# A nanobody against a Myxococcales activator domain protein

The target is a bacterial transcriptional activator domain-containing protein from unclassified Myxococcales, possibly just one domain of it. Its site is a helical surface where arginines, histidines, a lysine and a glutamate lie among leucines and alanines.

Target sequence: MELMRQRNSSVTDLHAQVSDALRLGRVAEALELYERMEKKKPNEPRWSHRKGELLHKMGRDLDAWMAYQRAVELYAAQGFEARAAATAKLMQQLQTHHSA

Starting nanobody: QVQLVESGGGLAQAGGSLRLSCAASGRTDWINLMAWFRQPPGKEREFVAAGSWVEDKTYYADSVKGRFTISRDNAKNTVYLQMNSLKPEDTAVYYCAATDFLTPTPRELYDYWGQGTQVTVSS

Predicted starting complex, target first:
């Protein structure tokens, strides 16, 4: 009997689950998965940045701003100054066109 | 570690067509969006078109809208740029780029770039 499979959630597994959720329009599930990926790899700016992008598409611009700010901090800490600057520019666009 | 290889560039007459291909290999499961940029002689690299694999959305620069069409073959991890009604100002080196972002981003945020393929359109 297949009672229960112990699941080891790797970054690869979570990445595939995010892609599936987005294709099915399950944005709340995708957001939750991004947050789990952030917890698994807290120094990876990618997950904060993608979360910000998703939150912006959902119309949650203040939350998106906060996620982008985290990504900027991580890019800068790792010496990716051009990426940090580009992301900060996206943050400022959110503040000038905020429609809560 | 993603490798992008462009092909299909060449010489065309104004009004003609070309089809560019960009094959992705390596850790392609991380790619959410692939884009085409171009660099005309003496100018900066500029955005042309992009396709999101996760949202089934396409994006086009105003200068190519209606003339260029981006498409993909999921089984081959390959993106195509069909270029119709070519003009001399479309002459450029065309670059394929890939990112894990969901929508087109400034060029500084693309993680992987191809080597470029020359497109030359004569009158």
């Amino acid at each position: 009997m297949e009672l229960m499979r112990q699941r080891n959630s790797s970054v690869t597994d979570l990445h595939a689950q995010v892609s599936d959720a987005l294709r099915l329009g399950r944005v709340a599930e995708a957001l939750e998965l991004y947050e789990r990926m952030e917890k698994k790899k807290p120094n990876e700016p990618r997950w904060s940045h993608r979360k910000g992008e998703l939150l912006h598409k959902m119309g949650r611009d203040l939350d998106a701003w906060m996620a982008y700010q985290r990504a900027v901090e991580l890019y800068a800490a790792q010496g990716f100054e051009a990426r940090a600057a580009a992301t900060a520019k996206l943050m400022q666009q959110l503040q000038t066109h905020h429609s809560a | 570690q993603v490798q992008l290889v462009e092909s299909g560039g060449g010489l065309a007459q104004a009004g003609g067509s070309l089809r560019l291909s960009c094959a992705a290999s390596g850790r392609t499961d991380w790619i959410n969006l692939m884009a085409w940029f171009r660099q005309p002689p003496g100018k900066e690299r500029e955005f042309v078109a992009a396709g999101s694999w996760v949202e089934d959305k396409t994006y086009y620069a105003d200068s190519v809208k209606g003339r260029f069409t981006i498409s993909r073959d999921n089984a081959k991890n390959t993106v195509y740029l069909q270029m119709n009604s070519l003009k001399p100002e479309d002459t450029a080196v065309y670059y394929c780029a890939a990112t894990d972002f969901l929508t087109p981003t400034p060029r500084e945020l693309y993680d992987y770039w191809g080597q470029g393929t020359q497109v030359t359109v004569s009158s």

Numbering is sequential along each chain, not by an antibody scheme. All structures and outcomes here are computed, and real binding may differ.

## CDR3 and the charged surface

The binder starts with Trp30 of CDR1 against target His15 and Arg46. In CDR2, Val54 meets target Ser19 and Leu22, while Glu55 pairs with target Lys57. CDR3 covers the rest, including target His49, Arg50, Glu53 and Arg83.

Round 1 puts lysine in place of binder Arg107 and leucine in place of Tyr110. The predicted outcome for engagement of the target is a large improvement, and both changes carry forward. Neither new residue holds a steady contact, and Tyr110 only grazed target Arg83. The gains appear in CDR1, where Arg27 hydrogen-bonds to the backbone of target Thr12 and Asp29 meets target Ala16. The effect may be indirect, and neither change can be credited alone.

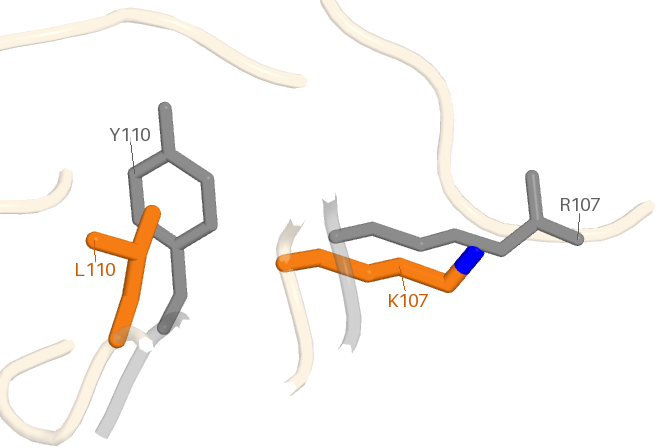
Lysine in place of Arg107 and leucine in place of Tyr110, with old side chains gray and new ones orange; target residues, blue in the close-ups, are too distant to be drawn here. Throughout, dashed lines are the polar contacts of just the one model drawn; some don't hold up in repeat predictions, and the text doesn't count them.

Round 2 tries leucine in place of binder Glu55 and tyrosine in place of Phe101. The computed binding call is a large loss. Tyr101 keeps the ring's contacts and adds a hydrogen bond to target Tyr75. Leu55 still touches target Lys57 but cannot form the salt bridge, which may cost more than the new bond supplies.

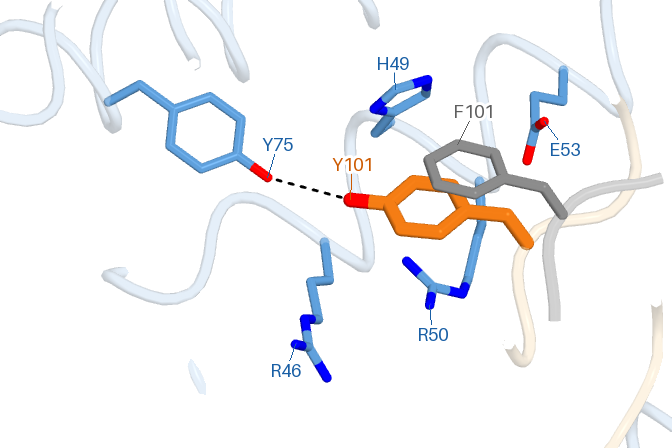
Tyrosine in place of Phe101, with target Arg46, His49, Arg50, Glu53 and Tyr75.

Round 3 applies glutamate in place of binder Asp100 and leucine in place of Phe101, and contact with the target is expected to weaken sharply. The longer acid pairs with target Arg46 as well as Arg50, but drops the hydrogen bond that Asp100 now makes to target His15. Leu101 loses target Arg50, and CDR1 lets go of target Thr12 and Ala16. An extra salt bridge apparently cannot make up for the altered fit.

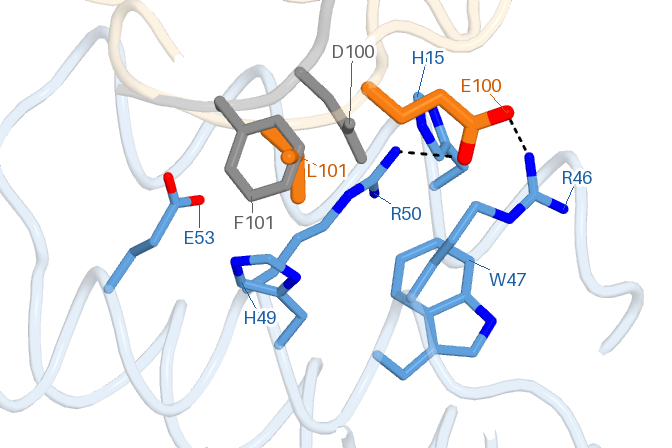
Glutamate in place of Asp100 and leucine in place of Phe101, with target His15, Arg46, His49, Arg50 and Glu53.

## CDR1 and CDR2 along the first helix

Round 4 brings tyrosine in place of binder Arg27 and proline in place of Glu108. The binder is predicted to grip far more loosely than the current lead, and its position on the target becomes uncertain. Arg27 had bonded to target Thr12, while Glu108 only brushed target Ala82 and Arg83. Losing that bond or constraining CDR3 with proline could each be responsible.

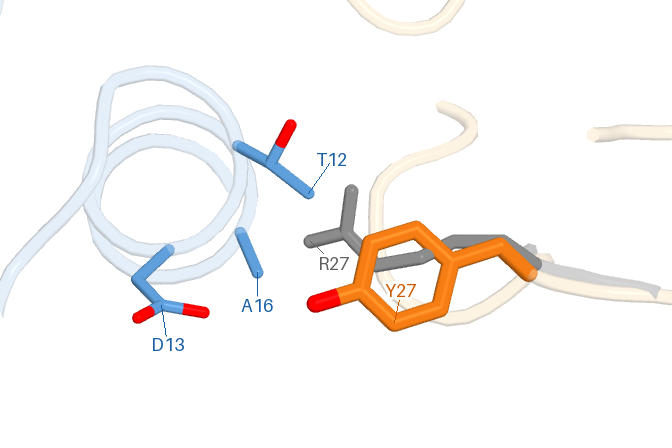
Tyrosine in place of Arg27, laid onto the earlier design's pose, with target Thr12, Asp13 and Ala16.

In round 5, with histidine in place of binder Asn32 and tyrosine in place of Val54, the design underperforms the current lead in the prediction. His32 preserves the hydrogen bond to target Ser19. Tyr54 leaves target Leu22 to pack against and bond with target Arg23. CDR1 gains a backbone bond to target Ser19 through Asp29 but loses the one through Trp30, along with contacts at target Thr12 and Ala16. The larger rings may displace the loops.

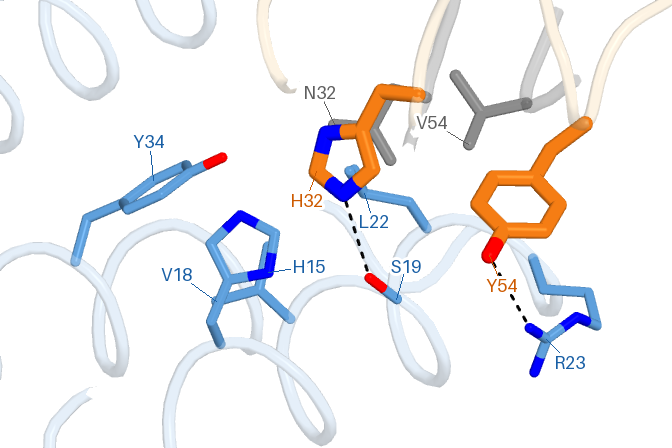
Histidine in place of Asn32 and tyrosine in place of Val54, with target His15, Ser19, Leu22 and Arg23.

Round 6 introduces glutamate in place of binder Val54 and histidine in place of Leu109, which severely impairs modelled binding. No reliable placement emerges. Val54 had rested on target Leu22, and Leu109 among target His49, Tyr75, Arg83 and Ala86. Both changes put polar groups where hydrocarbon packed, a plausible cost because such groups must shed water to be buried.

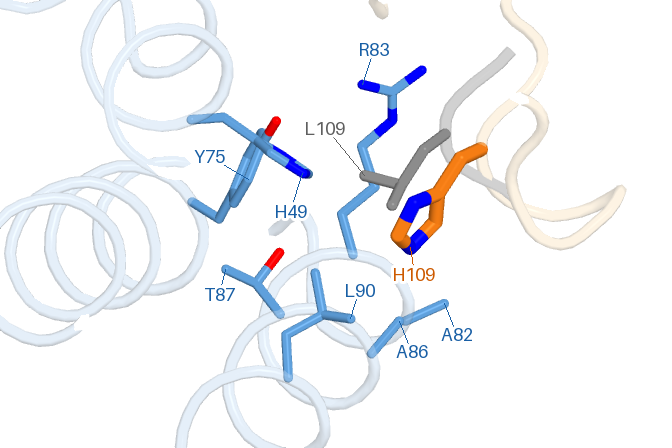
Histidine in place of Leu109, with target His49, Tyr75, Arg83 and Ala86.

Round 7 tests serine in place of binder Trp30, and the predicted result for engagement is a large loss. Serine still touches target His15, but the backbone hydrogen bond to target Ser19 disappears, as does binder Arg27's hold on target Thr12. In this lead, the bulky ring seems to support the way CDR1 lies along the helix.

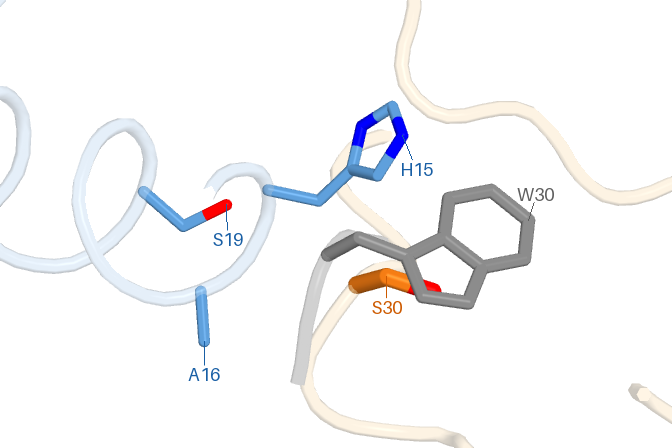
Serine in place of Trp30, with target His15, Ala16 and Ser19.

## Packing at the edges and centre of the site

Round 8 puts phenylalanine in place of binder Leu109. The computed binding call is a gain, and this becomes the current lead. The ring meets the same target residues, His49, Tyr75, Arg83 and Ala86, and neighbouring binder Glu108 gains a backbone hydrogen bond to target Arg83. A broader nonpolar side chain probably fills this space better.

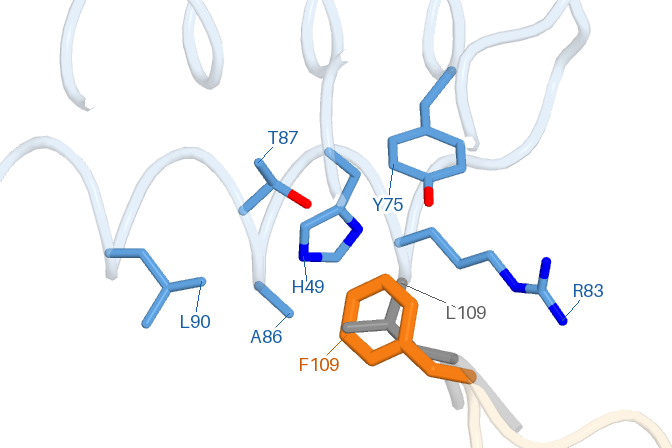
Phenylalanine in place of Leu109, with target His49, Tyr75, Arg83, Ala86, Thr87 and Leu90.

When round 9 applies methionine in place of binder Arg27 and leucine in place of Val54, predicted contact weakens greatly. Methionine's side chain cannot donate a hydrogen bond and scarcely reaches target Thr12. Leu54 keeps target Leu22 but loses Arg23, which valine also touches in this lead. Binder Asp29 leaves target Ala16, so both loops appear less well seated.

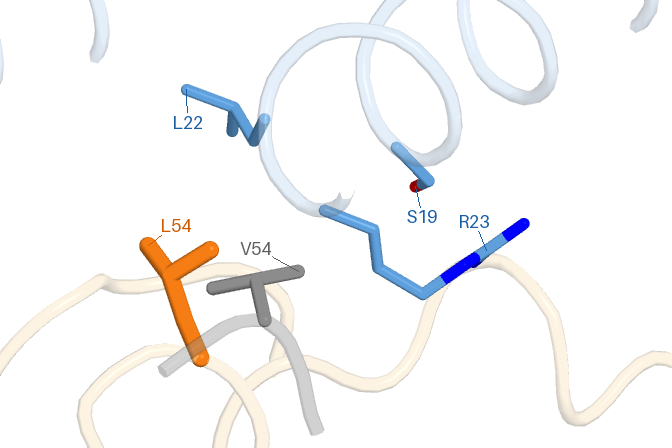
Leucine in place of Val54, with target Ser19, Leu22 and Arg23.

Round 10 places phenylalanine in place of binder Asp29 and aspartate in place of Phe101. The expected grip is much looser than the current lead's, with no trustworthy bound arrangement. Asp29 had touched target Ala16, and Phe101 had covered target His49, Arg50 and Glu53. Aspartate removes that broad ring and could bring negative charge beside target Glu53, though the share of each change is unknown.

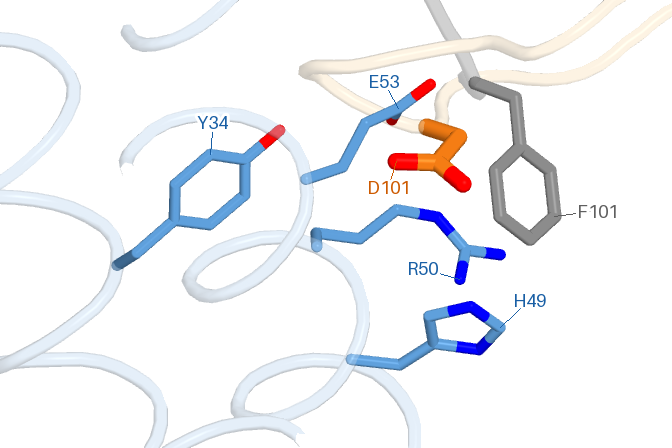
Aspartate in place of Phe101, laid onto the earlier design's pose, with target Tyr34, His49, Arg50 and Glu53.

With proline in place of binder Arg27 and valine in place of Leu102, round 11 falls far below the current lead in the prediction. Pro27 makes no lasting contact. Leu102 had packed against target Glu53, Leu54 and Lys57, with its backbone bonded to Glu53. The shorter valine loses that bond and only skims target Leu22 and Glu53, suggesting too little reach.

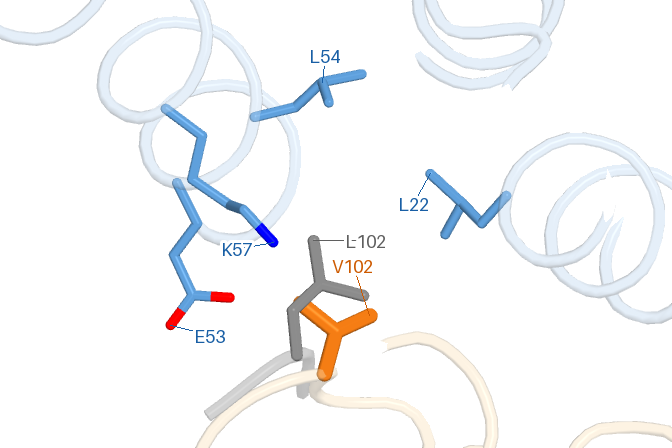
Valine in place of Leu102, with target Leu22, Glu53, Leu54 and Lys57.

Round 12 introduces leucine in place of both binder Val54 and Phe109, and modelled binding is badly impaired. Each position keeps its partners, and binder Pro106 picks up target Ala86, but CDR1 loses contacts at target Thr12, Ala16 and Ser19. Undoing round 8 probably explains part of the drop; the local contacts say little about the rest.

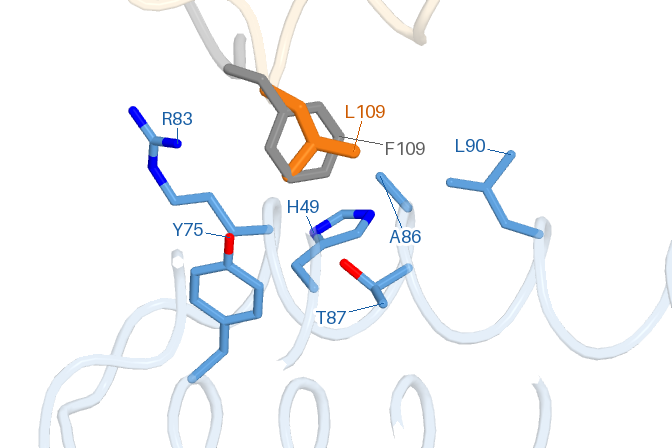
Leucine in place of Phe109, with target His49, Tyr75, Arg83 and Ala86.

## CDR3 and its neighbouring loops

Round 13 combines glutamate in place of binder Asp100 with valine in place of Leu102. The predicted outcome for engagement is a large loss, and the docking is too uncertain to read new contacts. Asp100 had linked target His15 and Arg50, while Leu102 held target Glu53. Lengthening one side chain and shortening the other may spoil the fit of this stretch.

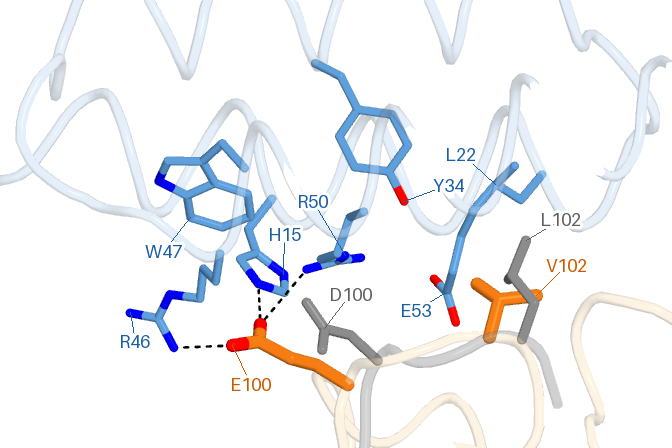
Glutamate in place of Asp100 and valine in place of Leu102, with target His15, Arg46, Arg50 and Glu53.

Round 14 puts leucine in place of binder Pro106 and tyrosine in place of Leu110. The computed binding call is a gain, and both changes join the current lead. Proline had no stable partner, whereas Leu106 reaches target Leu90, a natural nonpolar match. The restored Tyr110 makes no steady contact. Binder Phe101 adds target Arg46 and Glu108 adds target Ala82, while Arg27 releases target Thr12. The leucine pairing is a likely contributor, but it is not tested alone.

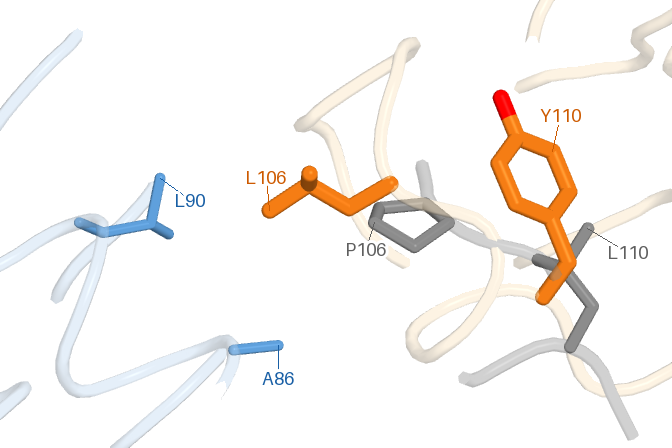
Leucine in place of Pro106 and tyrosine in place of Leu110, with target Ala86 and Leu90.

Round 15 applies leucine in place of binder Glu55 and serine in place of Thr99, and contact is expected to weaken markedly. Position 55 loses both its packing and its salt bridge with target Lys57. Position 99 has no steady contact either way. As in round 2, the missing charge pair is the likeliest cause, although serine could affect the loop's shape.

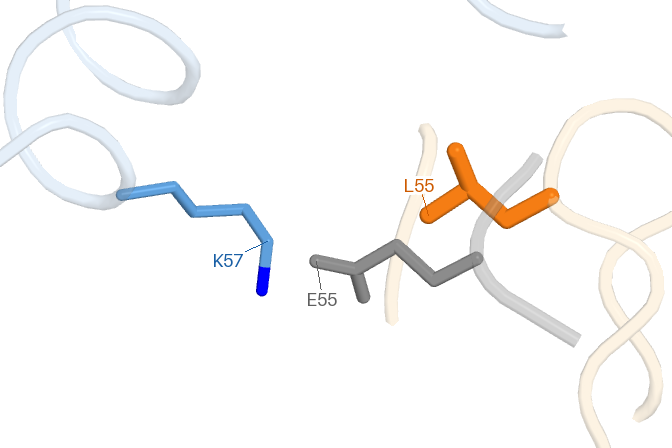
Leucine in place of Glu55, with target Lys57.

Round 16 brings methionine in place of binder Phe101 and isoleucine in place of Leu102. The predicted grip is far looser than the current lead's. Both positions keep their partners; binder Asp100 gains a salt bridge to target Arg46, and Phe109 loses target Thr87. These contacts do not explain so large a drop, but side-chain shape may matter.

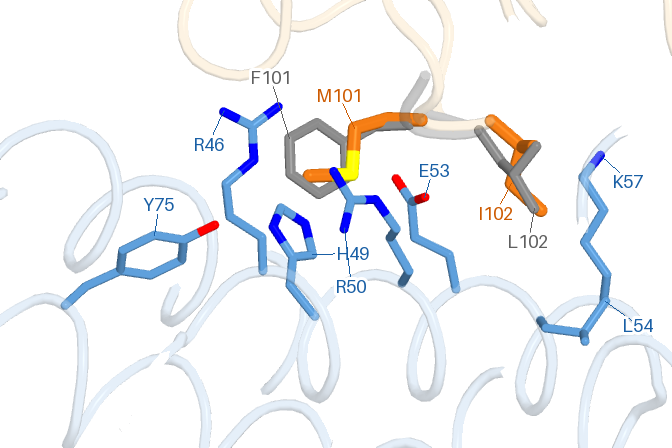
Methionine in place of Phe101 and isoleucine in place of Leu102, with target Arg46, His49, Arg50, Glu53 and Lys57.

In round 17, with leucine in place of both binder Phe101 and Thr103, the modelled design underperforms the current lead. Leu101 keeps the ring's partners. Leu103 retains the backbone bond to target Glu53 but lacks threonine's hydroxyl bond to it. It also meets target Leu90 as binder Leu106 loses that contact, so the new packing seems merely to replace the old.

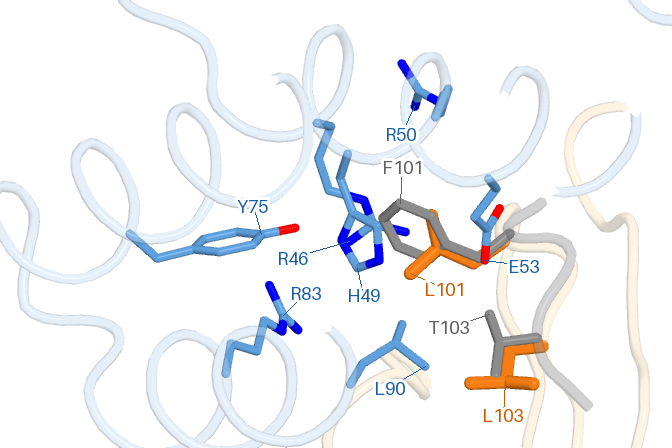
Leucine in place of Phe101 and Thr103, with target His49, Arg50, Glu53 and Leu90.

Round 18 again introduces serine in place of binder Trp30, with essentially no effect on predicted binding, and the lead keeps tryptophan. Either residue touches target His15. The CDR1 bonds to target Thr12 and Ser19 that were lost in round 7 are already absent from this lead, which may be why the ring now matters less.

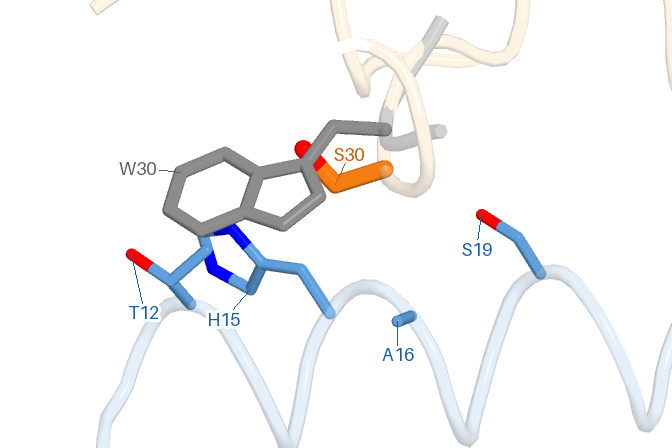
Serine in place of Trp30, with target Thr12, His15, Ala16 and Ser19.

## What this target wants

The best design comes from round 14 and differs from the start at Leu106, Lys107 and Phe109. It is predicted to bind far better than the starting nanobody, with a confidently modelled interface.

Its sequence: QVQLVESGGGLAQAGGSLRLSCAASGRTDWINLMAWFRQPPGKEREFVAAGSWVEDKTYYADSVKGRFTISRDNAKNTVYLQMNSLKPEDTAVYYCAATDFLTPTLKEFYDYWGQGTQVTVSS

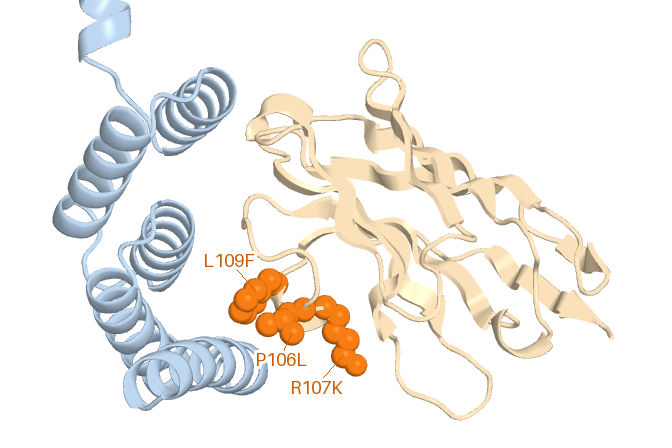
The whole final complex, with the target pale blue, the binder pale orange and side chains that differ from the start as orange spheres.

The predictions favor an interface carried mainly by CDR3. At its centre, binder Asp100 links target His15 and Arg50, and Phe101 covers target Arg46, His49, Arg50 and Glu53. Binder Leu102 and Thr103 hold target Glu53 through their backbones and the threonine hydroxyl. Every variant that alters this stretch fares worse, though always with two changes at once.

Toward target Ala86, Thr87 and Leu90, the predictions favor substantial nonpolar side chains: phenylalanine at binder position 109, the one gain shown in isolation, and probably leucine at 106. Acids suit the basic surroundings, with binder Glu55 facing target Lys57 and Asp111 facing target Arg46 and Arg83. A compact valine at binder position 54 fits beside target Leu22 and Arg23, and binder Asn32 bonds to target Ser19. The value of binder Trp30 depends on the rest of the design.

The predictions argue against removing the acid at binder position 55, lengthening the one at 100, reshaping 101 or 102, enlarging 54, or putting polar groups into nonpolar contacts. An added hydrogen bond or salt bridge is a poor reason to accept a change that disturbs the surrounding fit.